# Editing an antibody Fv against a DUF2849 domain-containing protein

The target, a DUF2849 domain-containing protein from Alphaproteobacteria: MALKIITANKVKNGAVVYLSAEKWSERINDSAVSSSEKEEKKLEEKAKKSVETQVVIDPYLIEVIQKNGNIVPTRYRELIRAKGPTTDPKLKKNN

The starting Fv, numbered sequentially along its heavy (H:) and light (L:) chains: VH: EVQLVESGGGLVQPGGSLRLSCATSGYFSSRDVMHWMRQAPGKGLEWVAGILPDNGRTSYADSVKGRFTISVDKSKNTLYLQMNSLRAEDTAVYYCARERLGPLTGGGPLSGVWGQGTLVTVSS VL: DIQMTQSPSSLSASVGDRVTITCRASQDISRYLNWYQQKPGKAPKLLIYYASRLQSGVPSRFSGSGSGTDYTLTISSLQPEDFATYYCQQDRYDQLTFGAGTKVEIK

Here is the predicted structure of the unmutated complex.
């Protein structure tokens, strides 16, 4: 039984976001978690509406586990994507 | 479709340095992970390094940590591999590859987009 | 480090044969397992991702299965163009790891 959440990018600023029950959050722990194909499709429909209204682009499901009250992607590249800074070229140059 | 072209390979002495380039025909997506792979003559495939262009985070194989640096120039749509302190065992064809993070049911890792490779020979 | 043990290292088969190649990871990779085909002088080509998903354009005679640490690539009816070396590769962890490869030769 695989748990899944939806990630995407905000149209406005390109930020990595996760679909919560009501909106998109930059915090992965706010994610709405699906545990069935039926729940996955509900999440996908919400994401499709957000694409149609130009809130996000490129939504997709990722597999997660719950560990110590946290939502943790099972694939490392998705974990690192969740931890990435919001990039600002000016700020990135100083570090 | 995106096309990847590696360049910068050649003959170099042990202890030397070389910089490989990988030109991409498209822009880096926020879902892209770029990789360098290599294959020594007559041997199998080995992953070398990866980078997420969106946030600059990198990862390296243990055999190259501290010696190789992966980087991107988003304005030039180019991936680089700076190779320092080269050793004979670094002799290989080097490939760049694009992984697109995406749905489990489509657009899987490495999307099937690899370059054609550039040969690096480390020999006295 | 995740080690990928691939077997056999080589095999010979006839056109039409069913070919099975196995791959074992040193720890759980949760189906984050890819299969590649490589012909001499060419870049590798992705066949299967996420253990069992067929990449676009790959013939349906190729299939993948497995979970946990044990995975299999099957070619249901070997064709002349299937001469190649096949590699498994895990992409769950920080470092990506390939198996040593299986060379498929036609008798």
């Amino acid at each position: 039984m695989a748990l899944k959440i939806i990630t995407a990018n905000k149209v406005k600023n390109g930020a990595v976001v996760y679909l919560s029950a009501e909106k998109w959050s930059e915090r992965i722990n706010d994610s709405a978690v699906s545990s069935s194909e039926k729940e996955e499709k509900k999440l996908e429909e919400k994401a499709k509406k957000s694409v149609e209204t130009q809130v996000v682009i490129d939504p997709y499901l990722i597999e997660v586990i719950q560990k110590n009250g946290n939502i943790v992607p099972t694939r490392y590249r998705e974990l690192i994507r969740a931890k990435g800074p919001t990039t600002d070229p000016k700020l990135k140059k100083n570090n | 479709e995106v096309q990847l072209v590696e360049s910068g390979g050649g003959l170099v002495q042990p202890g030397g340095s070389l910089r490989l380039s990988c030109a991409t025909s498209g822009y880096f997506s926020s879902r892209d992970v770029m990789h360098w792979m290599r294959q020594a003559p007559g041997k199998g495939l080995e992953w070398v390094a990866g980078i997420l262009p969106d946030n600059g985070r990198t990862s390296y194989a243990d055999s190259v940590k501290g010696r190789f640096t992966i980087s991107v120039d988003k304005s030039k749509n180019t991936l680089y591999l700076q190779m320092n302190s080269l050793r004979a065992e670094d002799t290989a064809v080097y490939y760049c590859a694009r992984e697109r993070l995406g749905p489990l049911t489509g657009g899987g890792p490495l999307s099937g987009v690899w370059g054609q490779g550039t040969l690096v020979t480390v020999s006295s | 480090d995740i080690q990928m043990t691939q077997s056999p290292s080589s095999l010979s088969a006839s056109v039409g044969d069913r070919v099975t190649i196995t791959c074992r990871a040193s720890q759980d990779i949760s189906r984050y397992l890819n299969w590649y085909q490589q012909k001499p002088g060419k870049a590798p080509k992705l066949l299967i991702y996420y253990a069992s998903r067929l990449q676009s354009g790959v013939p349906s005679r190729f299939s993948g299965s497995g979970s946990g640490t044990d995975y299999t690539l099957t070619i249901s009816s070997l064709q002349p163009e299937d001469f190649a070396t096949y590699y498994c590769q895990q992409d769950r962890y920080d470092q990506l790891t390939f198996g040593a490869g299986t060379k498929v030769e036609i008798k």

All structures and binding outcomes here are computed predictions, not measurements.

## Variant 1: H:L101D and L:R92Y

With H:L101D in CDR-H3 and L:R92Y in CDR-L3, the modelled interface deteriorates sharply. In the starting design, H:L101 lies against target R77 (target residues carry no prefix), while L:R92 hydrogen-bonds to the backbones of T74 and Y76. Aspartate might seem a natural partner for R77, but it gives up a nonpolar surface and is costly to bury. The variant has no reliable placement, so neither edit can be singled out.

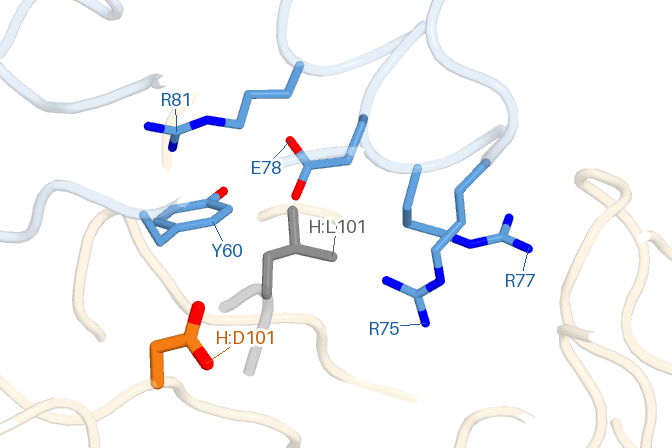
H:L101D, laid onto the earlier design's pose near target R75 and R77, with the old side chain gray, the new one orange and target residues blue. In every panel, a dashed line is a polar contact in that particular model; the text follows the consensus of the predictions, so the two can differ.

## Variant 2: H:R31V and L:Y32G

Predicted affinity falls steeply with H:R31V in CDR-H1 and L:Y32G in CDR-L1. H:R31 rests against D58 and Y60 and forms a salt bridge with D58. L:Y32 covers T74 and R75 and hydrogen-bonds to E63 and T74. Valine is short and uncharged and glycine has no side chain, which plausibly explains why no convincing complex emerges.

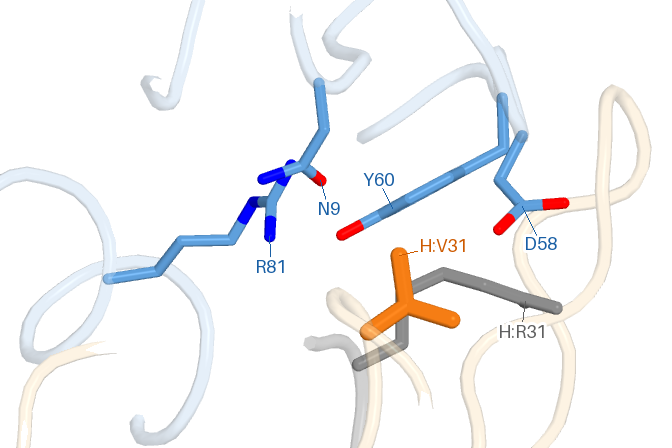
H:R31V with target N9, D58, Y60 and R81.

## Variant 3: H:L52F and H:P103D

The variant carrying H:L52F in CDR-H2 and H:P103D in CDR-H3 is predicted to bind more tightly. The binder shifts, and where leucine met I80 and R81, phenylalanine meets R77 and I80, a helical surface whose aliphatic carbons should suit a ring. H:E99 gains a salt bridge to R77, while L:D94 loses its backbone hydrogen bond to that residue.

H:D103 looks less comfortable, trading proline's contact with Y60 for a place near the like-charged E44. The ring is the more appealing explanation, but both edits go forward together in the best design so far.

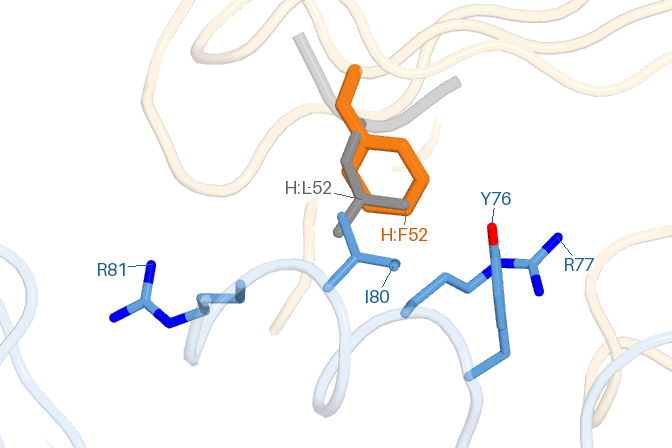
H:L52F with target Y76, R77, I80 and R81.

## Variant 4: H:S30P and L:R92S

Combining H:S30P in CDR-H1 with L:R92S is expected to reduce affinity. Proline still touches N9 but cannot keep serine's hydrogen bond to it. L:S92 preserves the main-chain pairing with Y76 yet loses the bond to the T74 backbone, presumably for lack of reach. Either loss could matter, and neither edit is kept.

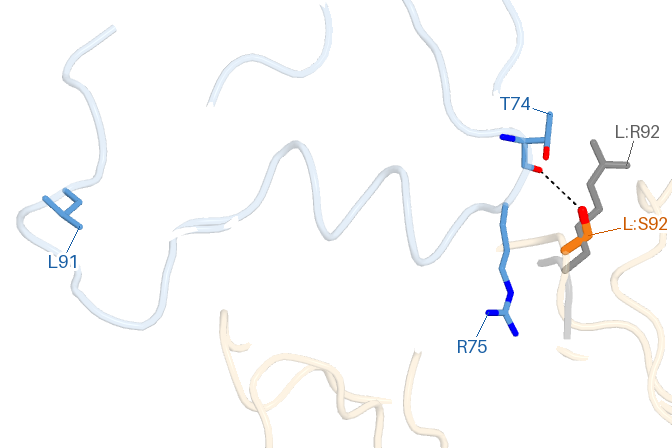
L:R92S with target T74, R75 and L91.

## Variant 5: H:E99K and L:Q95P

H:E99K in CDR-H3 and L:Q95P in CDR-L3 give a variant predicted to bind far more weakly. H:E99 bridges R75 and R77, so lysine would bring a positive charge to two arginines. L:Q95 has no lasting target contact, though proline could reshape its loop. Charge reversal is the likelier cause, but the complex is too uncertain to show it.

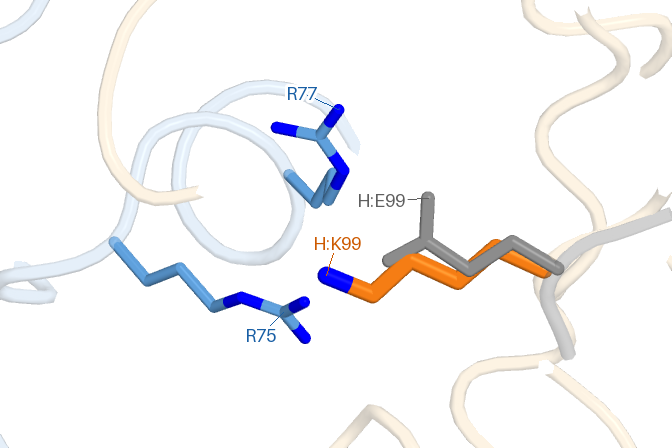
H:E99K, laid onto the earlier design's pose, with target R75 and R77.

## Variant 6: H:D103N and L:D94S

Predicted affinity is essentially unchanged by H:D103N and L:D94S in CDR-L3. Asparagine replaces the like-charge approach to E44 with a hydrogen bond, and also touches L61 and bonds to its backbone. L:S94 lies against Y76 as aspartate did. Elsewhere, H:S29 and H:S30 gain hydrogen bonds to D58, while H:L104 leaves R75. The contacts look better without yielding a net gain, so the best design so far remains variant 3.

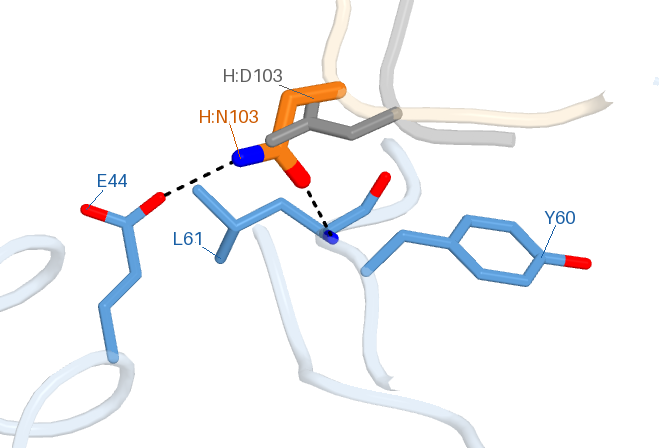
H:D103N with target E44, Y60 and L61.

## Variant 7: H:R31K and H:N55D

The modelled interface deteriorates with H:R31K and H:N55D in CDR-H2. Lysine keeps arginine's contacts with D58 and Y60, salt bridge included. H:N55 only grazes I80, and aspartate merely adds a glancing contact with K83. H:L104 again comes off R75, but it did so harmlessly in variant 6, so the contacts do not explain this decline.

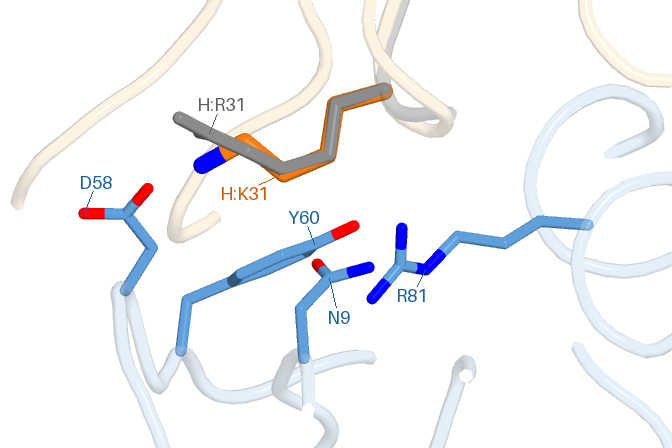
H:R31K with target N9, D58, Y60 and R81.

## Variant 8: H:L101F and L:Y32L

Together, H:L101F and L:Y32L are expected to reduce affinity greatly. Phenylalanine adds bulk where leucine fits against R77. Leucine in place of L:Y32 removes both the flat ring over T74 and R75 and the hydroxyl available for hydrogen bonding. Crowding, lost contact or both may be responsible, as the variant finds no dependable binding position.

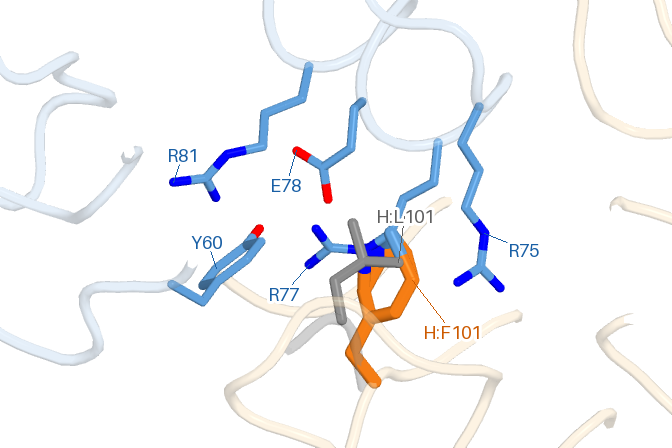
H:L101F with target Y60, R75, R77, E78 and R81.

## Variant 9: H:L101F and L:Y32V

When H:L101F is paired with L:Y32V, predicted affinity again drops steeply, and the placement stays unresolved. Valine is even less able to span T74 and R75. Glycine, leucine and valine have now all accompanied large losses at L:32, suggesting that tyrosine matters, although a second edit was present each time.

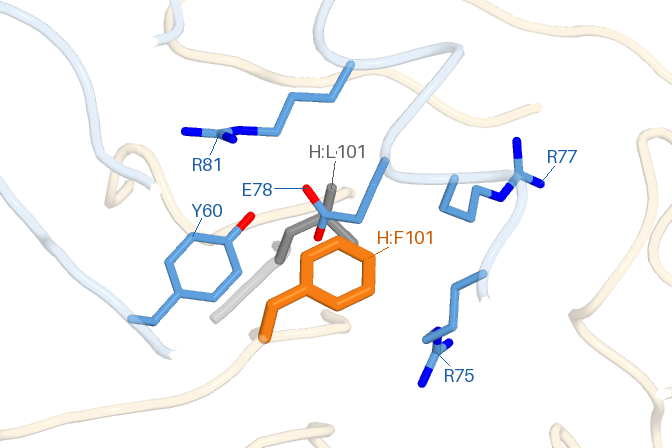
H:L101F with target Y60, R75, R77, E78 and R81.

## Variant 10: H:D54S and H:S111I

With H:D54S in CDR-H2 and H:S111I in CDR-H3, the modelled interface improves greatly. Neither original residue holds a steady target contact, and afterwards H:S54 only brushes N9 while H:I111 still makes none. Around them, H:S29 and H:S30 gain hydrogen bonds to D58 and H:D103 escapes E44, while H:E99 loses its R77 salt bridge and H:L104 leaves R75.

Similar changes brought no gain in variant 6, so they are at most a partial explanation. The edits may act indirectly, through loop shape or the removal of a negative charge. This becomes the best design so far.

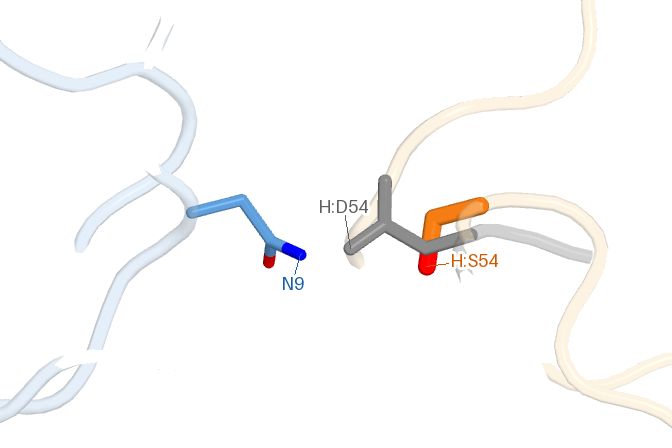
H:D54S near target N9, with the old binder laid onto the new pose.

## Variant 11: H:R57K and H:D103V

Predicted affinity falls with H:R57K in CDR-H2 and H:D103V. H:R57 now runs along the end of the target helix and the following loop, hydrogen-bonding to the backbones of R81, A82 and G84, and to N95. Lysine keeps only the G84 bond, probably because an amine cannot match the spread of donors on a guanidinium group.

H:V103 loses the main-chain pairing with L61 and just skims Y60, and H:L104 lets go of I6. A regained bond from L:Y32 to E63 does not compensate.

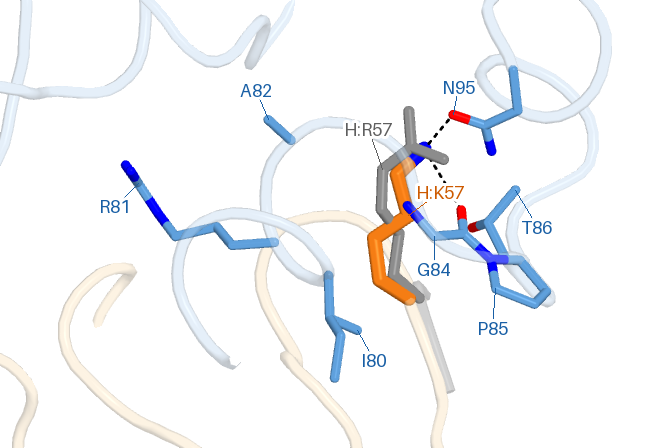
H:R57K with target I80, R81, A82, G84, P85, T86 and N95.

## Variant 12: H:E99D and H:L101T

The variant with H:E99D and H:L101T is predicted to bind much more weakly. Aspartate keeps the charge but loses the R75 salt bridge and hardly reaches R77, suggesting that length matters here. Threonine retains the contact that leucine now makes with Y60 and adds R77.

The disturbance spreads: H:D103 parts from L61, H:P109 from R75 and H:S59 from R77. New hydrogen bonds from H:R31 to R77 and from L:Y32 to E63 fail to offset this.

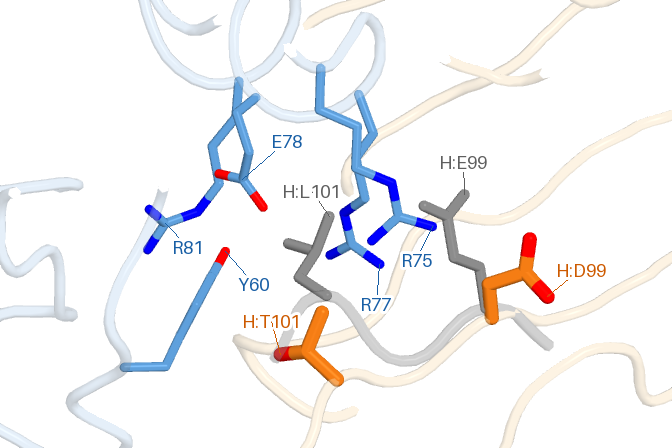
H:L101T and H:E99D with target Y60, R75, R77, E78 and R81.

## Variant 13: L:Y93W and L:Q95P

L:Y93W and L:Q95P, both in CDR-L3, are expected to enhance affinity. Tyrosine lightly touches Y76 and R77, tryptophan only Y76, and L:95 has no steady contact before or after. The benefit therefore seems indirect, perhaps from a better-ordered loop.

H:E99 recovers its R77 salt bridge, L:R92 settles against T74, and L:Y32 switches its hydrogen bond from T74 to E63. Meanwhile H:N55 leaves L91 and H:R57 loses its bond to R81. Both edits enter the best design so far, and the tolerance of proline here points further toward H:E99K as the trouble in variant 5.

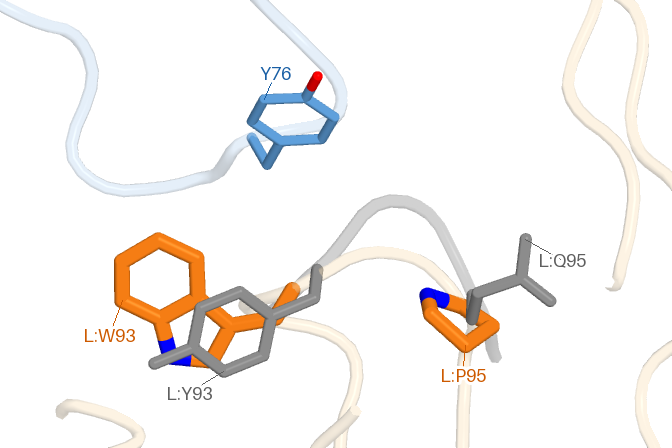
L:Y93W and L:Q95P with target Y76.

## Variant 14: H:R31M and H:N55D

A steep fall in predicted affinity follows H:R31M and H:N55D. Methionine lies against D58 and Y60 as arginine does, though neighboring H:S30 loses its packing with D58. H:N55 hydrogen-bonds to the R81 backbone and, through its own backbone, to T86, whereas aspartate holds no lasting contact. Its side chain cannot donate to a carbonyl, which may unsettle CDR-H2.

Consistent with that, H:G56 loses its pairing with T87 and H:R57 its bond to A82, despite smaller-looking gains at I80, T74 and Y76. As in variant 7, however, H:N55D is not separated from an edit at H:31.

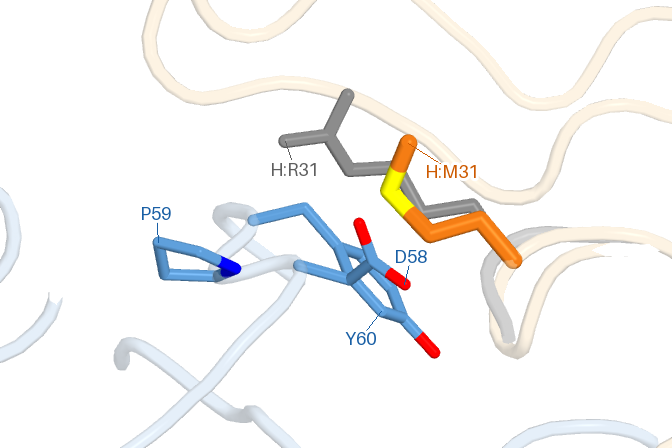
H:R31M with target D58, P59 and Y60.

## Variant 15: H:S59T and L:D94Q

The modelled interface deteriorates markedly with H:S59T in CDR-H2 and L:D94Q. Threonine turns serine's fleeting contacts with R77 and I80 into firmer packing against I80. Glutamine keeps Y76 but gives up aspartate's contact with I80 and its salt bridge to R77. H:V33 also leaves R77, H:L104 leaves I6, and the L61 pairing moves from H:D103 to H:L104.

The lost salt bridge is a plausible cause. Neutral serine was tolerated at L:94 in variant 6, but that bridge had not yet formed.

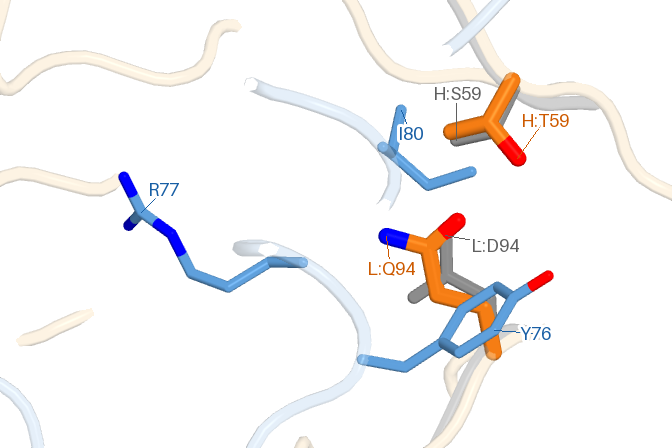
L:D94Q and H:S59T with target Y76, R77 and I80.

## The final design

Variant 13 is the best overall, carrying H:L52F, H:D54S, H:P103D, H:S111I, L:Y93W and L:Q95P. Its interface is confidently modelled, and it is predicted to bind far more tightly than the start.

Final sequences: VH: EVQLVESGGGLVQPGGSLRLSCATSGYFSSRDVMHWMRQAPGKGLEWVAGIFPSNGRTSYADSVKGRFTISVDKSKNTLYLQMNSLRAEDTAVYYCARERLGDLTGGGPLIGVWGQGTLVTVSS VL: DIQMTQSPSSLSASVGDRVTITCRASQDISRYLNWYQQKPGKAPKLLIYYASRLQSGVPSRFSGSGSGTDYTLTISSLQPEDFATYYCQQDRWDPLTFGAGTKVEIK

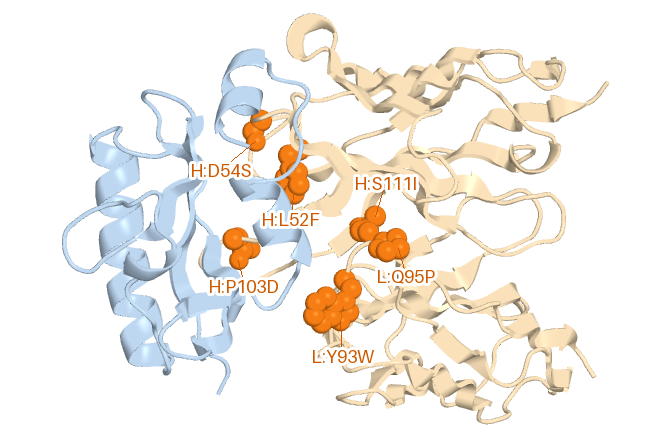
The whole final complex, with the target pale blue, the binder pale orange and side chains that differ from the start as orange spheres.

## What this target wants

Since edits came in pairs, preferences at single positions are inferences. Around target R75 and R77, the predictions favor well-placed acids, with glutamate at H:99 and aspartate at L:94. They also favor phenylalanine at H:52 against R77, I80 and R81, tyrosine at L:32 over T74 and R75, and arginine at L:92 reaching the T74 backbone.

The exposed backbone from R81 to T87 appears to want hydrogen-bond partners, supplied by H:N55, H:R57 and the CDR-H2 main chain. Across D58, Y60 and L61, the favored design uses a small polar H:S30, a long H:R31, leucine at H:101 and the backbone of H:D103, while H:L104 nestles among I6, A47, P59 and Y60.

The predictions argue against reversing or shortening the acid at H:99, stripping the ring from L:32, replacing H:L101 or putting aspartate at H:55. Even conservative swaps accompany losses at established contacts, while two of the three predicted gains come from positions that scarcely touch the target.